# Nanobody variants against Sigma 54 modulation protein

The target is Sigma 54 modulation protein / S30EA ribosomal protein from Alphaproteobacteria.

Target sequence (possibly a single domain): MLVQINTDNRVEGNEVANAAIEERLRERLSRFADRLTRVEVHVRDVDGDRNGGQGIAVSLEARPAGGQPIAVNDQAATVDSAVAGALRKAVDILDRSFAKQDAVR

Starting nanobody (numbered sequentially, not by an antibody scheme): EVQLVESGGGLVQPGGSLRLSCAASGFTFSASFLSWVRQAPGKGLEWVAVILNIGGRTDYVDSVKGRFTISRDNAKKSLYLQMNSLRAEDTAVYYCARVDYFIFGGLYPDIDVRGQGTLVTVSS

Predicted structure:
Amino acid sequence: MLVQINTDNRVEGNEVANAAIEERLRERLSRFADRLTRVEVHVRDVDGDRNGGQGIAVSLEARPAGGQPIAVNDQAATVDSAVAGALRKAVDILDRSFAKQDAVR
Amino acid sequence: EVQLVESGGGLVQPGGSLRLSCAASGFTFSASFLSWVRQAPGKGLEWVAVILNIGGRTDYVDSVKGRFTISRDNAKKSLYLQMNSLRAEDTAVYYCARVDYFIFGGLYPDIDVRGQGTLVTVSS
């Protein structure tokens, strides 16, 4: 499973922070690792134009080896919370998507 | 408060073109997945197109591929749908929508928020 972490110019990002995000992602998605080719995460500081407490946006795209890609997004006050929220949604969608794919076989 | 306001609908002949606009306010537009959905007379909602907030990735229902183009302008907080080669079956009320997730390949997302709609009538 190839993992790619991208942060925008306004997010405090460094090799240590990106490595921590990747470790959480690999741990949280570990039971899907044999069925995923690529996971791409984007982290943006959106300044919370209307709500400063929701200043981080995360989108996650997962590509199954034999299925259609999925995308989720989440927004929270911190990078950790936004990543956690996006991963929770991704796990739920991947479970449903793979269950549907397996039933069609 | 979250608002989505559609415009640009009207009466057009088959083969014609229209461009729909959606003005957004009250949420972080640049962080959102956005979609166009439509409701033909006497029918339920049909997903038409989606555009992600990152990478400009899009997807369309098969019946509009090659004819419709979804786009966004984050600076203007606006979503667009360019509709070309219009057909009678494209007649519907078109809604701008915010969505939380998407599965590529034609699975329809749950709609979080939508506008009031703009009517498109394709008739000869």

All structures and outcomes here come from prediction rather than measurement.

## F33->H/I103->V

F33->H/I103->V is expected to be a weaker binder than the starting design, our first baseline. In that design, F33 in CDR1 rests against target S59, A71, V72 and N73, while I103 in CDR3 meets target I70. The mutant cannot be placed reliably, so its contacts are unknown.

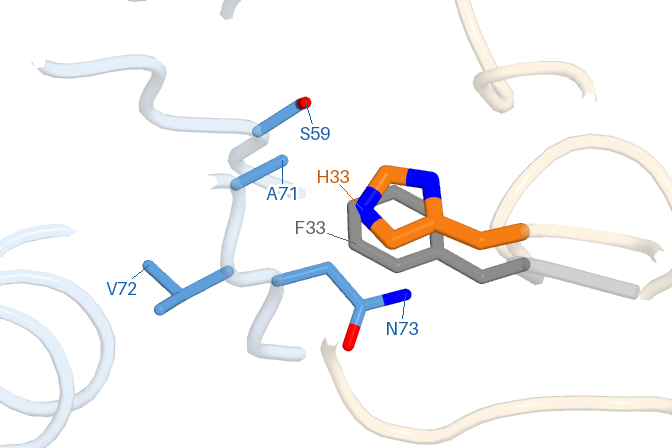
F33->H beside target S59, A71, V72 and N73, with the old side chain gray, the new one orange and target residues blue. Throughout, dashed lines are the polar contacts of just the one model drawn; some don't hold up in repeat predictions, and the text doesn't count them.

## S30->W/F33->N

S30->W/F33->N comes out far behind in the prediction. The baseline's S30 makes a backbone hydrogen bond to target R44. No dependable binding geometry emerges for the mutant, although a small polar asparagine seems a poor replacement for the F33 ring, and the bulky tryptophan may add to the cost.

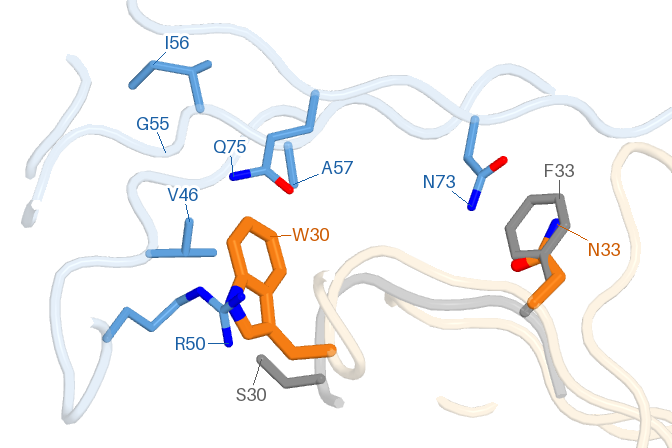
S30->W/F33->N with target residues including V46, R50, A57, N73 and Q75.

## F33->N/D100->R

F33->N/D100->R is disfavored by the calculation. Besides removing the ring, it reverses the charge at CDR3 position 100, whose backbone pairs with that of target N73 in the baseline. The modelled complex is too uncertain to show what either new residue does.

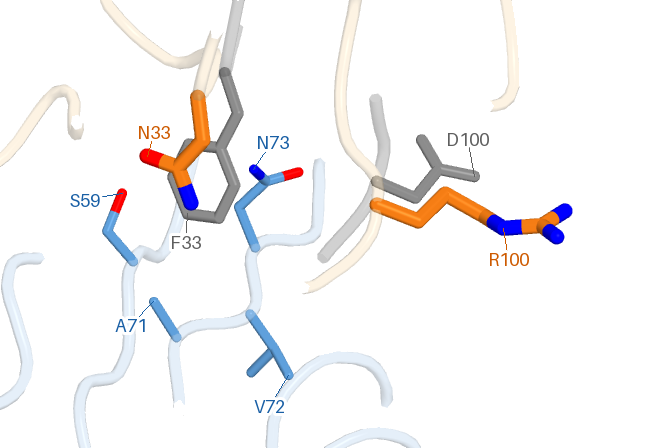
F33->N/D100->R near target S59, A71, V72 and N73.

## I54->F/G55->S

I54->F/G55->S is superior by the score and becomes the baseline. In CDR2, F54 keeps the isoleucine's contacts with target H42 and R44 and also reaches A57. Glycine had no stable contact, whereas S55 hydrogen-bonds to target E61. Elsewhere, binder S30 bonds to target D49 and binder L52 settles against target E61. Broader coverage of the target's strands and the added polar bonds could both contribute.

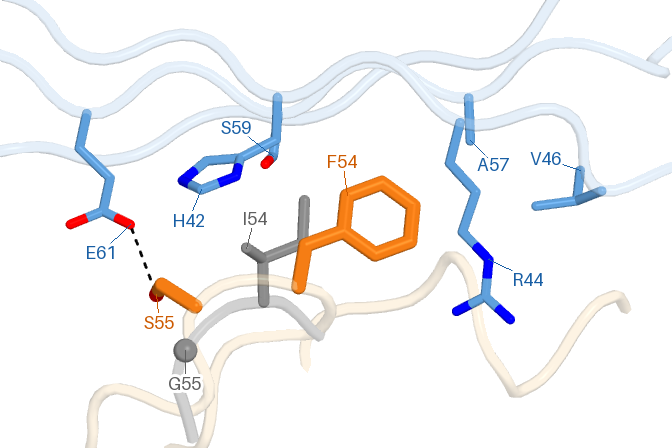
I54->F/G55->S among target H42, R44, V46, A57, S59 and E61.

## D100->S/I103->P

With D100->S/I103->P, the design is expected to bind more weakly. D100 had a backbone bond to target N73 and a salt bridge to target K89, while I103 lay against target I70 and the helix residue I93. Both replacements only graze the target, and binder S30 loses its bond to target D49. Lost charge pairing and lost hydrophobic packing are both plausible causes.

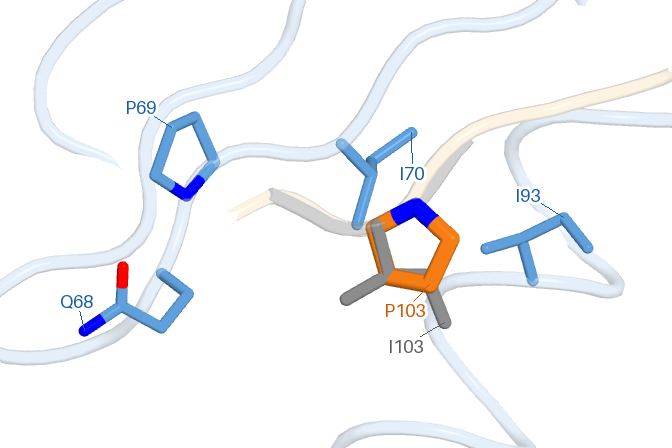
I103->P beside target Q68, P69, I70 and I93.

## N53->Y/I103->F

N53->Y/I103->F is inferior by the score. Binder N53 only brushed target S59, whereas Y53 leans on it and hydrogen-bonds to target N73. F103 retains target I70 but exchanges I93 for Q68 and S97. Among other shifts, binder L52 leaves target E61 and binder F54 leaves target R44, so disturbed CDR2 packing may outweigh the gains.

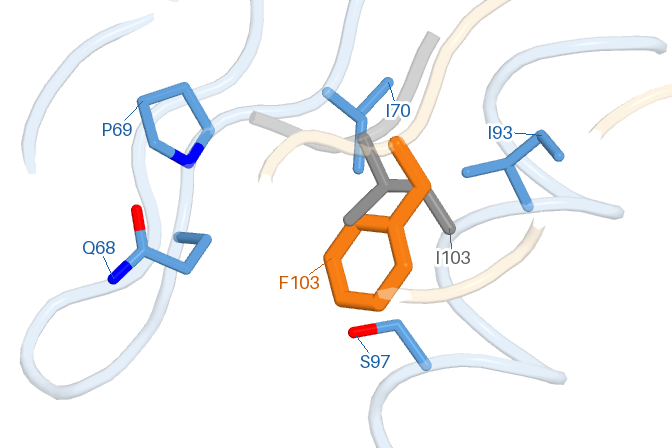
I103->F with target Q68, P69, I70, I93 and S97.

## A31->H/F104->Y

A31->H/F104->Y falls behind the baseline in the prediction. H31 keeps the alanine's contacts with target N73 and Q75 and adds V46 and A57. Y104 stays on target P69 and gains a hydrogen bond to target E61, but gives up I70. The bond from binder S30 to target D49 also disappears. These mixed changes do not clearly explain the result.

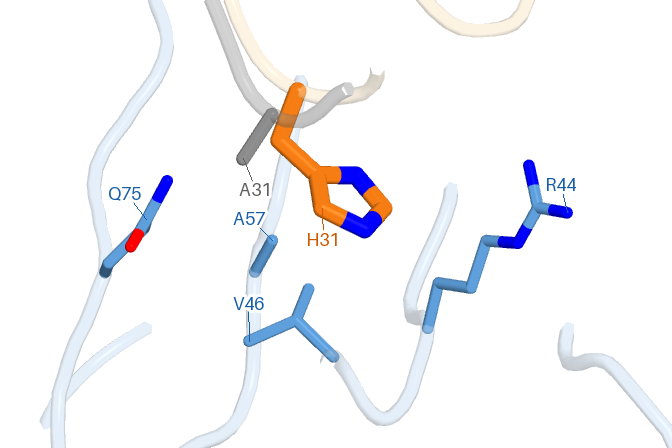
A31->H near target R44, V46, A57 and Q75.

## F102->T/F104->L

F102->T/F104->L comes out about level in the calculation, and the baseline is kept. The two CDR3 positions preserve their backbone bonds to target A71 and P69, respectively, although L104 loses target I70 and binder A31 loses its bond to target N73. This stretch appears to rely more on main-chain pairing than on aromatic rings.

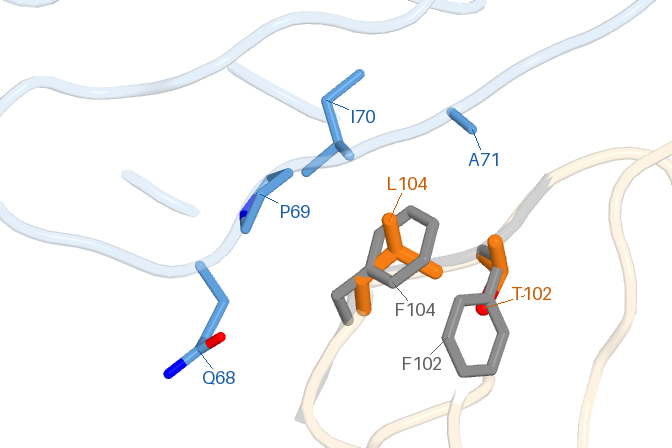
F102->T/F104->L along target Q68, P69, I70 and A71.

## S30->E/S32->Q

S30->E/S32->Q is expected to be a stronger binder, and both mutations carry forward. Position 30 trades its hydrogen bond to target D49 for packing against target V46. Q32, like the serine before it, makes only glancing contact. Binder T28 gains a hydrogen bond to target Q75 as binder A31 stops packing there, so the benefit may come from a reseating of CDR1.

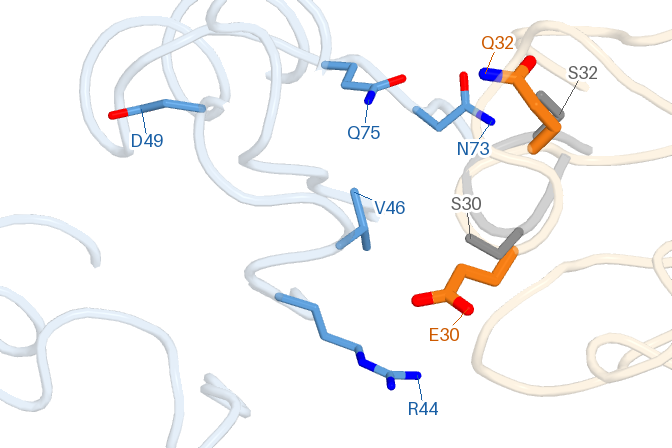
S30->E/S32->Q with target R44, V46, D49, N73 and Q75.

## F54->T/I103->Y

F54->T/I103->Y is strongly disfavored by the calculation. The shorter T54 still meets target H42 and R44 but no longer reaches A57. Y103 keeps target I70 and swaps I93 for S97. Each mutation gives up a nonpolar partner, which may account for the drop.

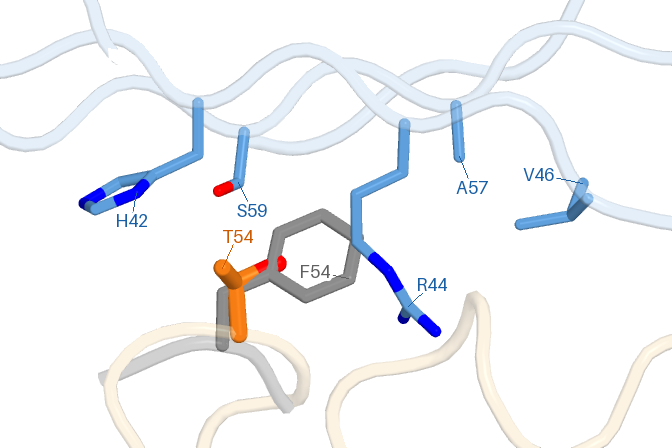
F54->T among target H42, R44, V46, A57 and S59.

## N53->S/D100->L

N53->S/D100->L comes out ahead in the prediction and replaces the baseline. Position 53 skims target S59 before and after. L100 loses both the backbone bond to target N73 and the salt bridge to target K89. Binder F54 gains target V46, while binder I103 loses target I93. The contacts do not explain the improvement, but they suggest that the salt bridge is dispensable.

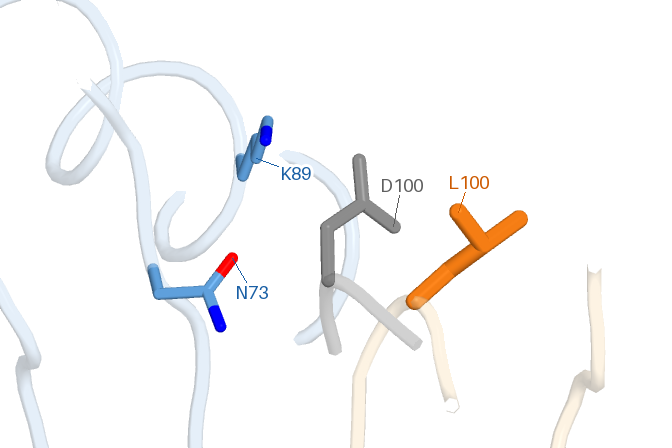
D100->L beside target N73 and K89.

## F33->G/F104->K

F33->G/F104->K is far inferior by the score. Glycine vacates the patch that F33 covered, leaving only a faint contact with target N73. K104 lies against target Q68, losing the phenylalanine's packing and backbone bond at target P69. Binder R57 also comes near the like-charged target R38. Two anchoring points seem to be lost at once.

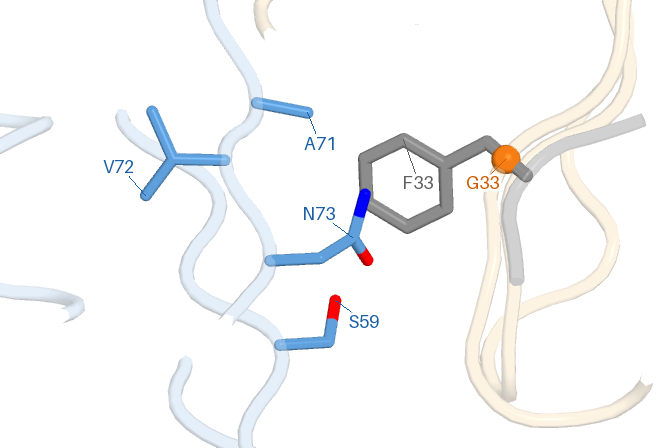
F33->G with target S59, A71, V72 and N73.

## F33->P/F54->M

For F33->P/F54->M, much weaker binding is expected. Of the F33 partners, proline retains only target N73. M54 keeps target H42, R44 and A57, exchanging V46 for V58 and S59, and binder K77 approaches the positive target R50. The lost ring at position 33 is a likely cause, though a flexible methionine may also pack less well than phenylalanine.

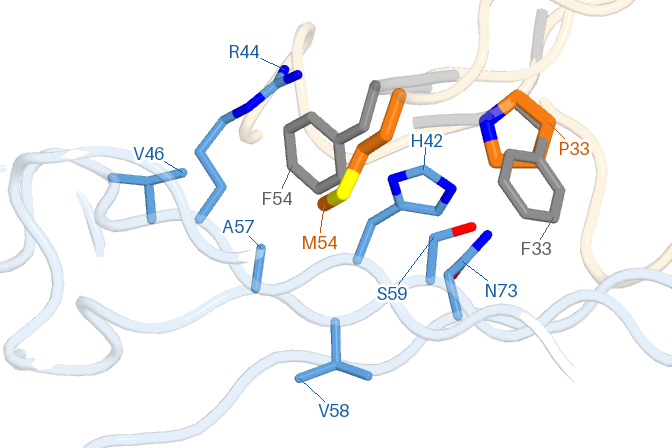
F33->P/F54->M with target residues including H42, R44, A57, S59 and N73.

## T28->R/S55->D

T28->R/S55->D lands far behind in the prediction. In the baseline, T28 contacts target V46 and hydrogen-bonds to Q75, while S55 contacts target H42 and hydrogen-bonds to E61. The mutant has no trustworthy placement. Aspartate would plausibly repel target E61, and arginine may be too long for the threonine's site.

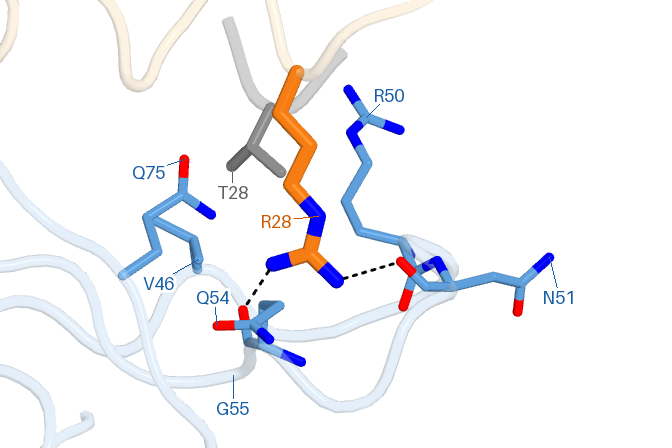
T28->R near target residues including V46, R50, N51 and Q75.

## F102->Y/F104->P

F102->Y/F104->P scores as inferior to the baseline. Y102 preserves the backbone bond to target A71. P104 sits against target Q68, P69 and I70 but loses the backbone bond to P69. Proline has no amide hydrogen to donate, so interrupted main-chain pairing is a reasonable explanation.

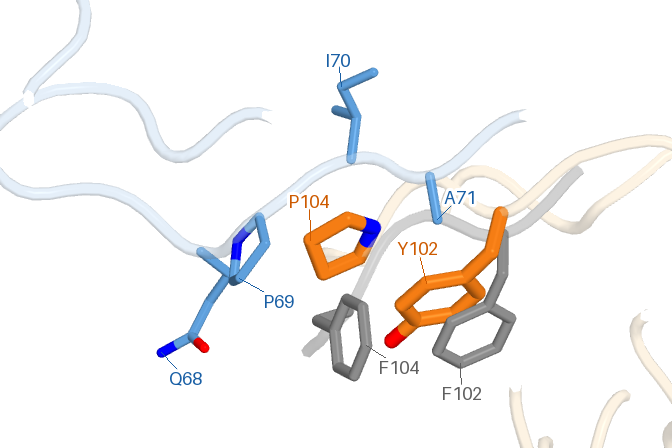
F102->Y/F104->P along target Q68, P69, I70 and A71.

## F33->W/S55->T

F33->W/S55->T is heavily disfavored by the calculation, which finds no convincing arrangement of the complex. Both mutations keep the original chemistry while adding bulk. There may be little spare room where F33 meets target S59 and A71, or where S55 meets target H42 and E61.

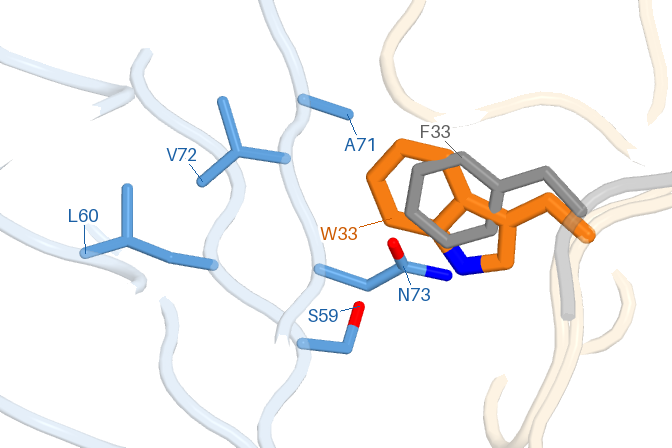
F33->W beside target S59, L60, A71, V72 and N73.

## F27->Q/I103->F

F27->Q/I103->F is predicted to be a weaker binder than the baseline. F27 in CDR1 had no consistent target contact, and Q27 only brushes target D47. F103 adds target I93 and S97 to the isoleucine's contact with I70. The contacts leave the decline unexplained; F27 may help shape its own loop, or the larger residue at 103 may fit poorly.

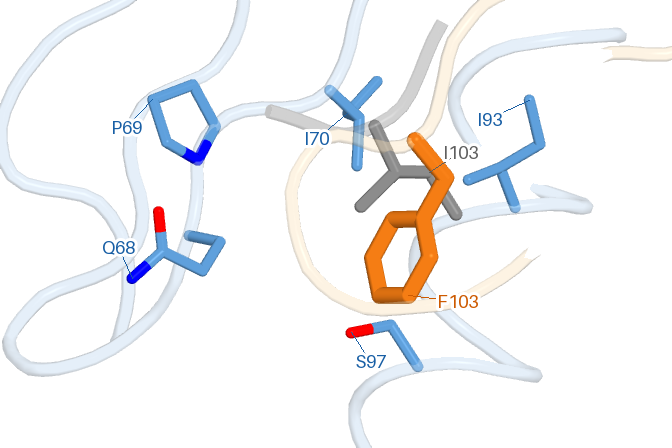
I103->F among target Q68, P69, I70, I93 and S97.

## S30->E/S32->Q/N53->S/I54->F/G55->S/D100->L

Together, these retained mutations give the best design of the series. It comes out far ahead of the start in the prediction, with moderate confidence in the modelled interface.

Final sequence: EVQLVESGGGLVQPGGSLRLSCAASGFTFEAQFLSWVRQAPGKGLEWVAVILSFSGRTDYVDSVKGRFTISRDNAKKSLYLQMNSLRAEDTAVYYCARVLYFIFGGLYPDIDVRGQGTLVTVSS

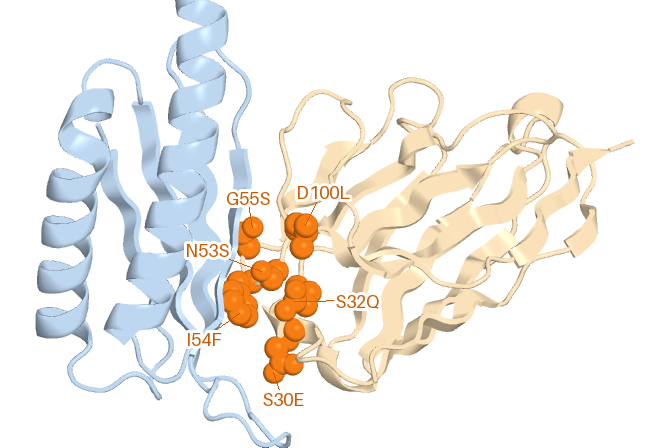
The final complex, with the target pale blue, the binder pale orange and side chains that differ from the start as orange spheres.

## What the target wants from a binder

The predictions favor a binder that covers the target's strands with two phenylalanines: F33 on target S59, A71, V72 and N73, and F54 on target H42, R44, V46 and A57. Polar contacts flank these rings. The small, neutral S55 hydrogen-bonds to target E61, the positive R57 pairs with target E40 and E61, and T28 bonds to target Q75. Binder E30 adds packing against target V46, and binder L52 against target E61 and A71.

In CDR3, the favored pattern is backbone pairing from positions 102 and 104 to target A71 and P69, with isoleucine at 103 against target I70 and the Y101 ring against target I93. Threonine at 102 with leucine at 104 is tolerated, and position 100 need not be acidic.

Because the mutations come in pairs, single-position preferences remain inferences. Still, every mutant that replaces F33, F54 or I103 falls behind, even when it gains contacts. The predictions also argue against proline or lysine at 104 and against an acidic or branched residue at 55.